Engineer: This site mixes acidic side chains, lysines and exposed backbone with only a little hydrophobic surface. How does an antibody satisfy both kinds of charge and still find something to pack against? The target is an HTH lacI-type domain-containing protein, possibly a single domain of it: MSWFRLGKKRSSFGRLLDEEGVTQEEVAKASNVGHTTISKLCNDDTYTVKYSTGEKIKKGLKKLGYDKNVDKYLGM

The starting antibody Fv is: VH: QVQLVQSGAEVKKPGASVKVSCKAFGYTFTDSRIHWVRQAPGQGLEWVGWIITDDGITNYAQKFQGRVTMTRDTSISTAYMELSRLRSDDTAVYYCARTIGGRRELDIWGQGTMVTVSS VL: DIQMTQSPSSVSASVGDRVTIACRASESINRHLNWYQQRPGKAPQLLIYAASTLQSGVPSRFSGSGSGTDFTLTINSLQPEDFATYYCQQDRNRRYTFGGGTKLEIK

Predicted complex (target, then binder):
Amino acid sequence: MSWFRLGKKRSSFGRLLDEEGVTQEEVAKASNVGHTTISKLCNDDTYTVKYSTGEKIKKGLKKLGYDKNVDKYLGM
Amino acid sequence: QVQLVQSGAEVKKPGASVKVSCKAFGYTFTDSRIHWVRQAPGQGLEWVGWIITDDGITNYAQKFQGRVTMTRDTSISTAYMELSRLRSDDTAVYYCARTIGGRRELDIWGQGTMVTVSS
Amino acid sequence: DIQMTQSPSSVSASVGDRVTIACRASESINRHLNWYQQRPGKAPQLLIYAASTLQSGVPSRFSGSGSGTDFTLTINSLQPEDFATYYCQQDRNRRYTFGGGTKLEIK
């Protein structure tokens, strides 16, 4: 039960990262996407990104060893 | 045929540095991470770190932070591990191993490079 | 870091025996557990990934099971080439860790 920390709500995307053992900082670095954007995705189920940003995040996740379809978590 | 070929054995004195190479064959090098794993004589496997070959992002085991540097040269499909301030307990066989695509398991390993640190 | 504990540290067995090796993680790693075989003087080789999926070319006498913290490698009907050291390894997070190894010896 690691998706709940410091009382903050985790989005579906945030829970996915927690379950897979991938940090928000790692995703931001590997995807070349701002940490604020990744944080919003992880803490707000209603937050969505542009297709171009979503593709960067998918590429970054693949580099980190996660190559599953995450489109629904990104609003794609 | 997919393989990783490592540089030859090294003998070093305490305080020196060593740089081991790992050349990839038979696959798209930039689709991978290269991990380094060492094994002291008669001991188990110890993970040192990885490098994402596409952009050079690294992650090191805490024990090696500050002493290890992992790099790559994509033009020759080669990864490197440099370990500085060597001490006798760094004596080990150093393996490179890959993960490919979005996978996490180490499916292909190099043959190993013996590094001996002795005074 | 996630600690991986293997048991036993060594086991003696005969050709044809069934052997079970255990691996325990210090926290849940879901199914992010791999098994490697290392023959003397050789690099490790991947046997099983994602707890139970056999790597291509690995004989069906090898099987893996478990999830969470407790995992098992089973070798049915040992062959002479199976006498080696076996390592479990977690890839749940980006700082990989290995178990201490289990040496399988001829009785």

Analyst: The structures and binding outcomes here are all computed, not measured. Numbering runs sequentially along each chain, without an antibody scheme. At the start, heavy-chain CDR-H2 meets target K29, A30 and K63, while heavy-chain CDR-H3 and the light-chain loops cover the acidic stretch from target D18 to E26, along with L64 and G65. Each trial is compared with the parent, the best design so far.

Engineer: The first trial combines heavy-chain D55Y and R104Y. What do those residues touch?

Analyst: D55 forms a salt bridge with target K63. R104 forms one with target E20, hydrogen-bonds to the E20 and G65 backbones, and rests against G65. The variant ranks far lower and has no reliable pose. Losing both charge pairs is a plausible cause, though this trial cannot separate them.

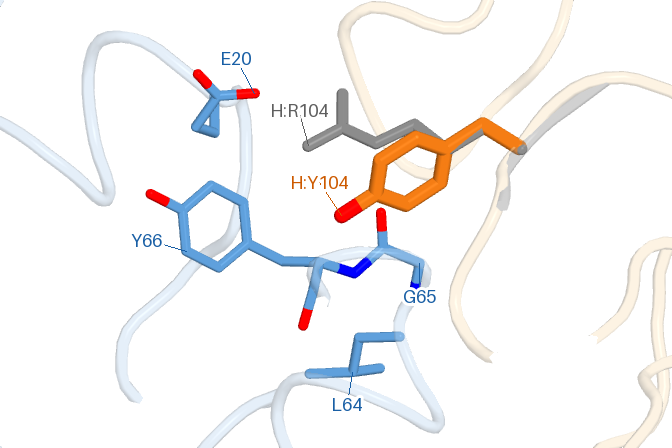
Heavy-chain R104Y laid onto the parent's pose near target E20, L64, G65 and Y66, with the old side chain gray, the new one orange and target residues blue. Dashes in these pictures mark polar contacts in a single prediction; the discussion ignores those that don't recur across predictions.

Engineer: What about light-chain R92M?

Analyst: R92 hydrogen-bonds to the backbone of target D18 and E19 and lies against E19 and E20. Methionine is predicted to impair binding severely, and its contacts are uncertain. Its side chain cannot donate those hydrogen bonds, which may matter in this particular parent.

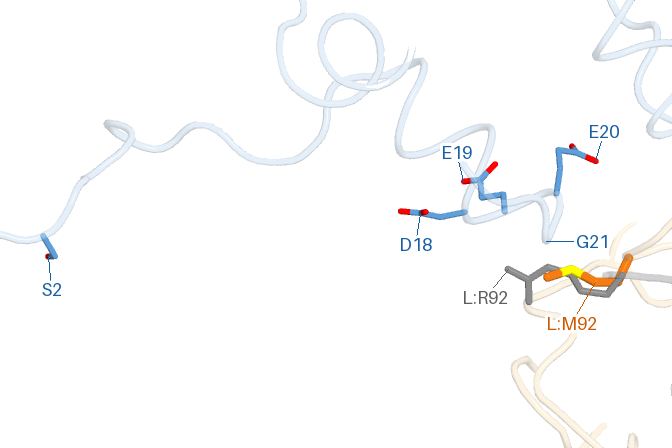
Light-chain R92M beside target D18, E19, E20 and G21.

Engineer: And heavy-chain R104K, at the arginine spanning target E20 and G65?

Analyst: The modelled interaction gets much weaker, with no dependable placement. Lysine keeps the charge, so the likely need is for arginine's guanidinium group, which can donate hydrogen bonds in several directions at once.

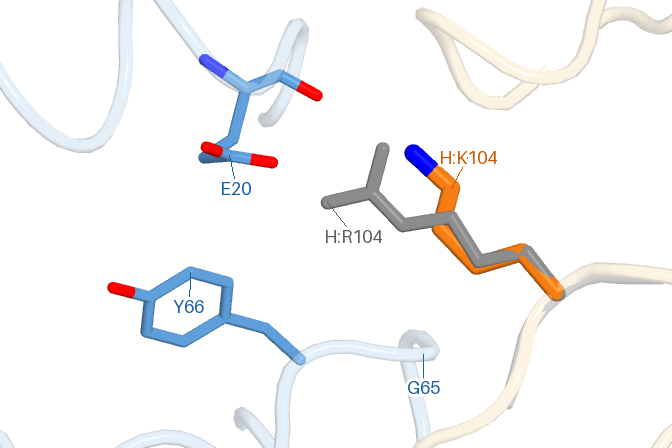
Heavy-chain R104K laid onto the parent's pose near target E20, G65 and Y66.

Engineer: How does heavy-chain I52D fare?

Analyst: I52 packs against target K63. The variant is predicted to bind far worse, and its pose is unresolved. Aspartate could in principle pair with lysine, but this position probably needs a nonpolar partner for the lysine's hydrocarbon stem.

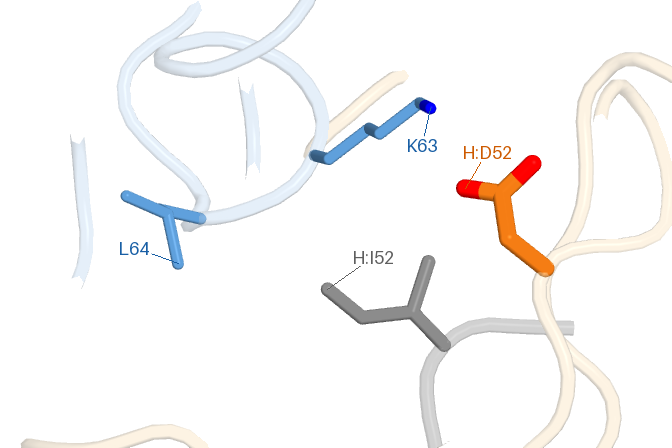
Heavy-chain I52D beside target K63 and L64.

Engineer: Heavy-chain R103 only grazes target G65. What does R103N do?

Analyst: It is predicted to diminish binding greatly, leaving no trustworthy pose. That faint contact does not explain so large an effect.

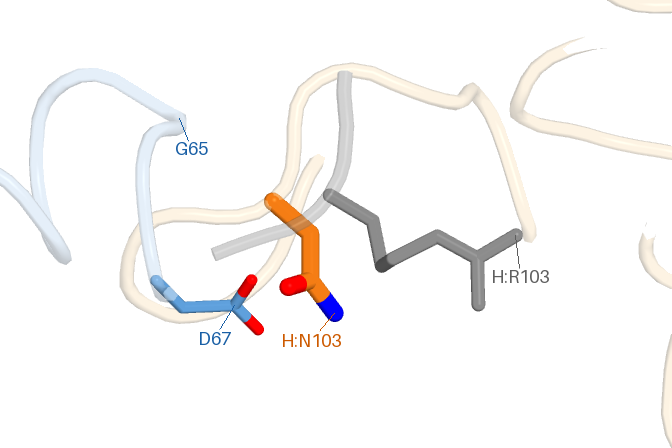
Heavy-chain R103N near target G65 and D67.

Engineer: Heavy-chain G101 only brushes target K62. What does G101F do?

Analyst: It is predicted to boost binding, and this variant becomes the parent. F101 packs against target K62 and K63, and neighboring heavy-chain G102 gains a backbone-to-backbone hydrogen bond with K62. Covering the lysine stems apparently outweighs the packing lost between heavy-chain I57 and target A30, and between light-chain R92 and target E19.

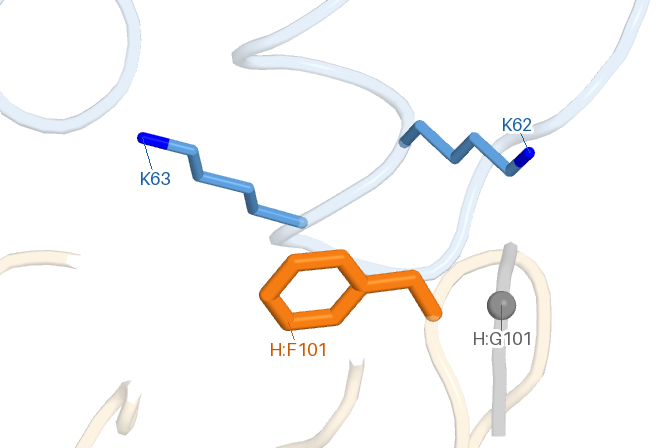
Heavy-chain G101F beside target K62 and K63.

Engineer: What about heavy-chain G102L, at the glycine now bonded to target K62?

Analyst: It ranks far lower, and the complex cannot be placed with confidence. Glycine may permit a loop shape or a close approach that leucine hinders.

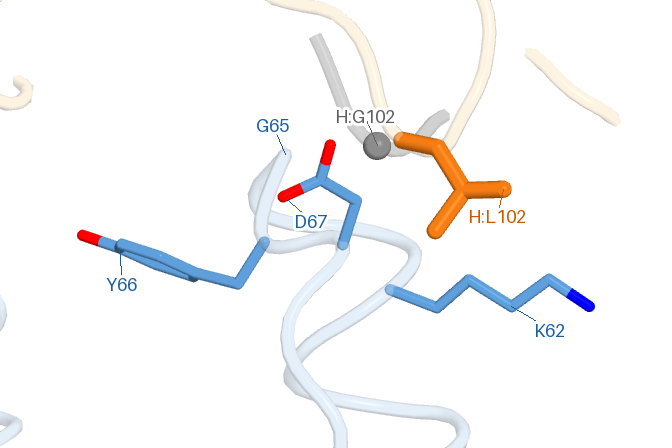
Heavy-chain G102L near target K62, G65, Y66 and D67.

Engineer: And heavy-chain G102R, at that same backbone contact?

Analyst: This variant is also predicted to bind much worse, without a settled pose. Target D67 is nearby, but any attraction to it seems insufficient to make up for losing glycine.

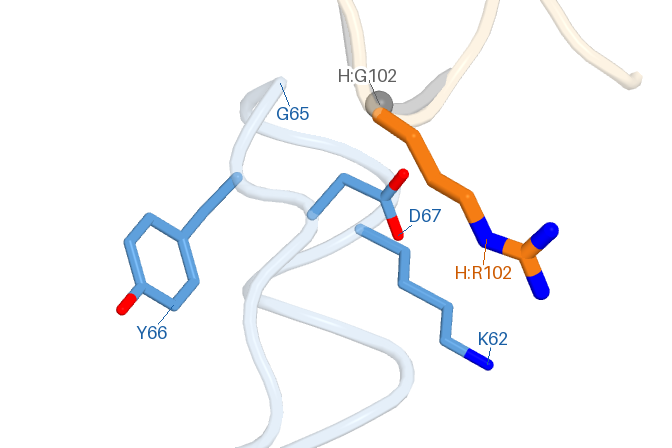
Heavy-chain G102R near target K62, G65, Y66 and D67.

Engineer: Heavy-chain D55 pairs with target K63. What happens with D55N?

Analyst: The modelled interaction gets far weaker, and no clear pose emerges. Asparagine is similar in size but neutral, which suggests that the charge itself matters.

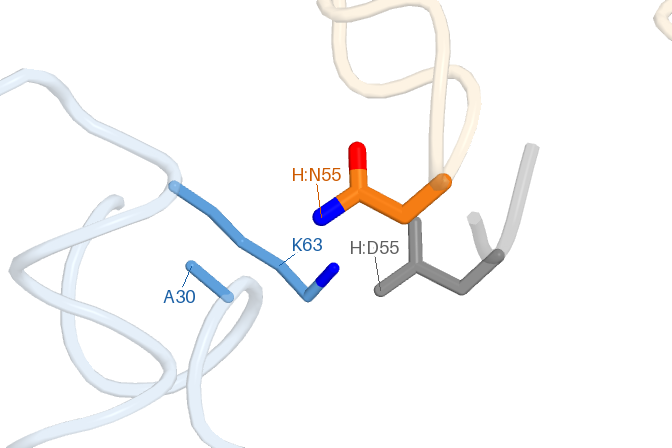
Heavy-chain D55N near target A30 and K63.

Engineer: The next trial combines heavy-chain F101L with light-chain R92M. How does it compare?

Analyst: In the parent, F101 lies against target K62 and K63, and R92 bonds to the backbone of target D18 and E19. The pair is predicted to improve binding, and both substitutions carry forward. L101 keeps the lysine packing and M92 settles against target E20 and G21, although heavy-chain D54 loses its salt bridge to K63. R92M alone ranks far lower in the starting design, so its effect may depend on what occupies heavy-chain position 101. Neither substitution can take the credit separately.

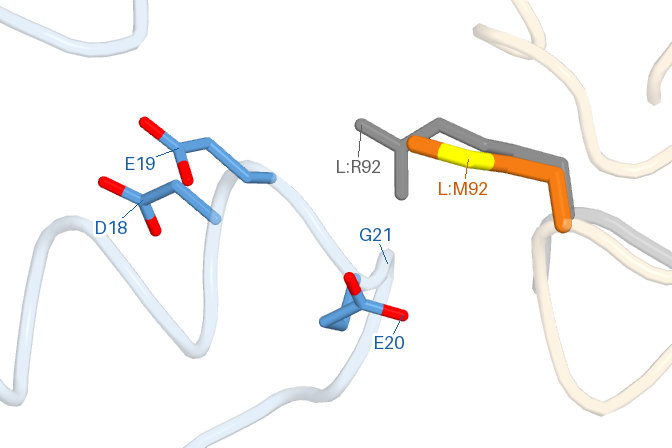
Light-chain R92M beside target D18, E19, E20 and G21.

Engineer: What does heavy-chain R104H do to the link with target E20 and G65?

Analyst: It is predicted to impair binding greatly, with no reliable structure to inspect. Histidine is shorter and mostly neutral, so, like tyrosine and lysine, it probably cannot reproduce arginine's network.

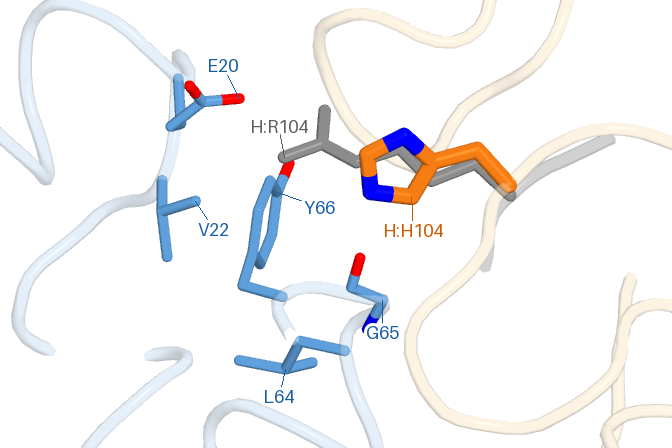
Heavy-chain R104H among target E20, V22, L64, G65 and Y66.

Engineer: And heavy-chain I52K together with heavy-chain L101F?

Analyst: I52 touches target K63, and L101 touches both K62 and K63. The combination ranks far lower, and its pose is uncertain. Repulsion between the new lysine and target K63 is a reasonable suspect, since an earlier parent accommodates F101, but the substitutions are not isolated here.

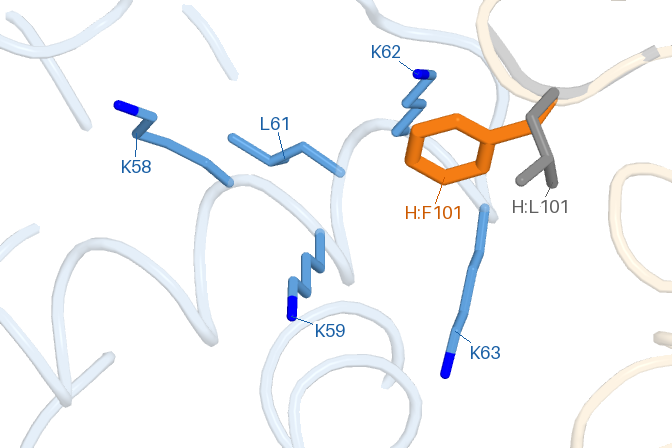
Heavy-chain L101F laid onto the parent's pose near target K59, K62 and K63.

Engineer: How about heavy-chain G102F, where glycine bonds to the backbone of target K62?

Analyst: The variant is predicted to bind far worse. Yet the backbone bond survives, F102 packs against target K62 and D67, and heavy-chain D54 regains its salt bridge to K63. These contacts do not explain the result. Loop strain is one possibility that would fit leucine, arginine and phenylalanine alike.

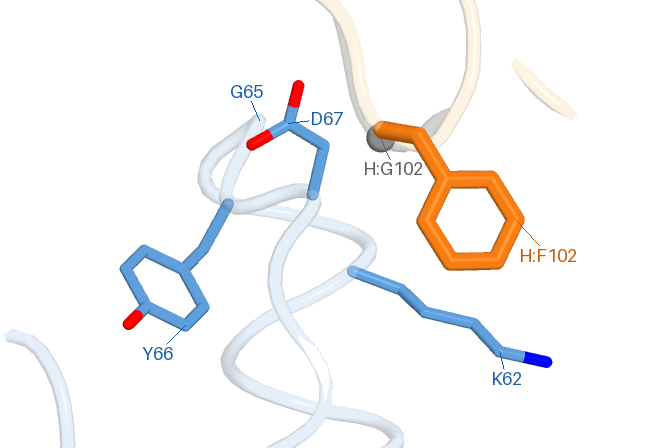
Heavy-chain G102F near target K62, G65, Y66 and D67.

Engineer: In the parent, light-chain R94 rests on target E26 and forms a salt bridge with it. What does R94Q do?

Analyst: The modelled interaction gets stronger, making this the new parent. Q94 packs against target E26 and L64 and hydrogen-bonds to the L64 backbone. Meanwhile, heavy-chain R33 loses a hydrogen bond to the backbone of target K63, and light-chain M92 loses its packing against target E20. The shorter, neutral amide may fit between E26 and L64 well enough to outweigh these losses and the salt bridge.

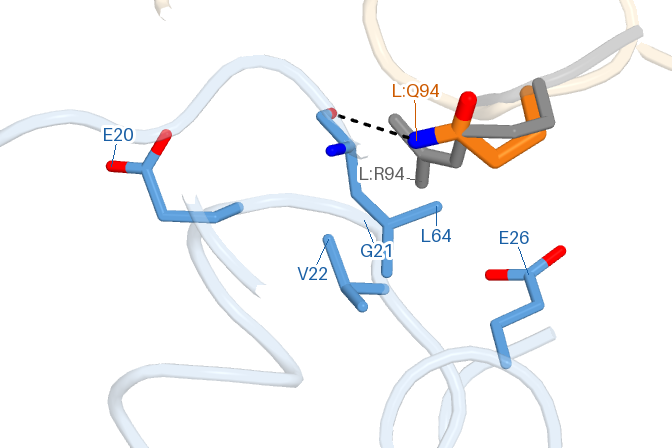
Light-chain R94Q among target E20, G21, V22, E26 and L64.

Engineer: What about heavy-chain R33E with heavy-chain I57Q?

Analyst: R33 now has only glancing contact with target K63 and L64, while I57 leans on target K29. Together the substitutions are predicted to diminish binding sharply, and no convincing pose results. Either the charge reversal or the loss of nonpolar packing could be responsible.

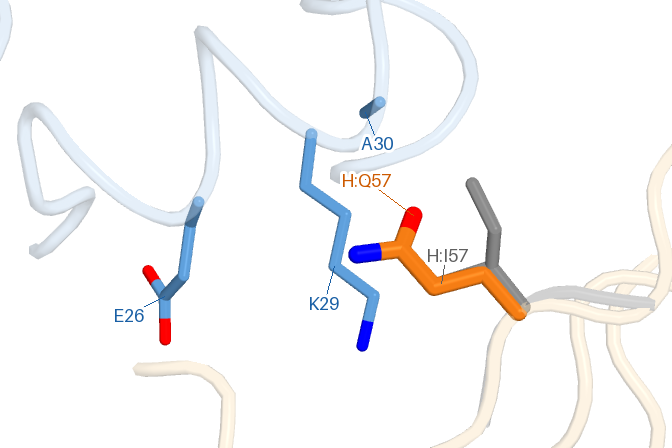
Heavy-chain I57Q laid onto the parent's pose near target E26, K29 and A30.

Engineer: Which design ranks highest overall?

Analyst: The one carrying heavy-chain G101L with light-chain R92M and R94Q. It ranks far higher than the start, and its interface is predicted with moderate confidence. Its sequence is: VH: QVQLVQSGAEVKKPGASVKVSCKAFGYTFTDSRIHWVRQAPGQGLEWVGWIITDDGITNYAQKFQGRVTMTRDTSISTAYMELSRLRSDDTAVYYCARTILGRRELDIWGQGTMVTVSS VL: DIQMTQSPSSVSASVGDRVTIACRASESINRHLNWYQQRPGKAPQLLIYAASTLQSGVPSRFSGSGSGTDFTLTINSLQPEDFATYYCQQDMNQRYTFGGGTKLEIK

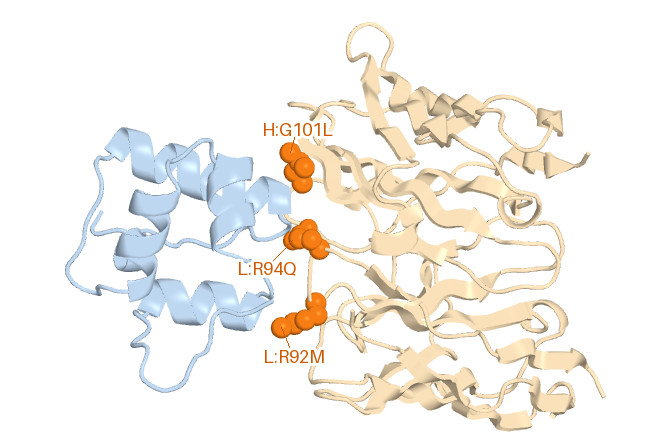
The whole final complex, with the target pale blue, the binder pale orange and side chains that differ from the start as orange spheres.

Engineer: So what does this target want from a binder?

Analyst: The predictions favor two charged anchors: heavy-chain R104, linking target E20 and G65, and heavy-chain D55, pairing with target K63. Around them they favor nonpolar packing on the target's lysines, with heavy-chain I52 on K63 and a hydrophobic residue such as leucine at heavy-chain 101 on K62 and K63. Heavy-chain W50 and I57 add packing on target L64 and K29, though neither is varied alone. Alongside heavy-chain L101, neutral light-chain residues suit the site, with M92 against target G21 and Q94 reaching the backbone of target L64.

The predictions argue against replacing either anchor, even conservatively, putting charge at heavy-chain 52, or adding bulk at heavy-chain G102. They also favor keeping heavy-chain R103, despite how little of the target it touches.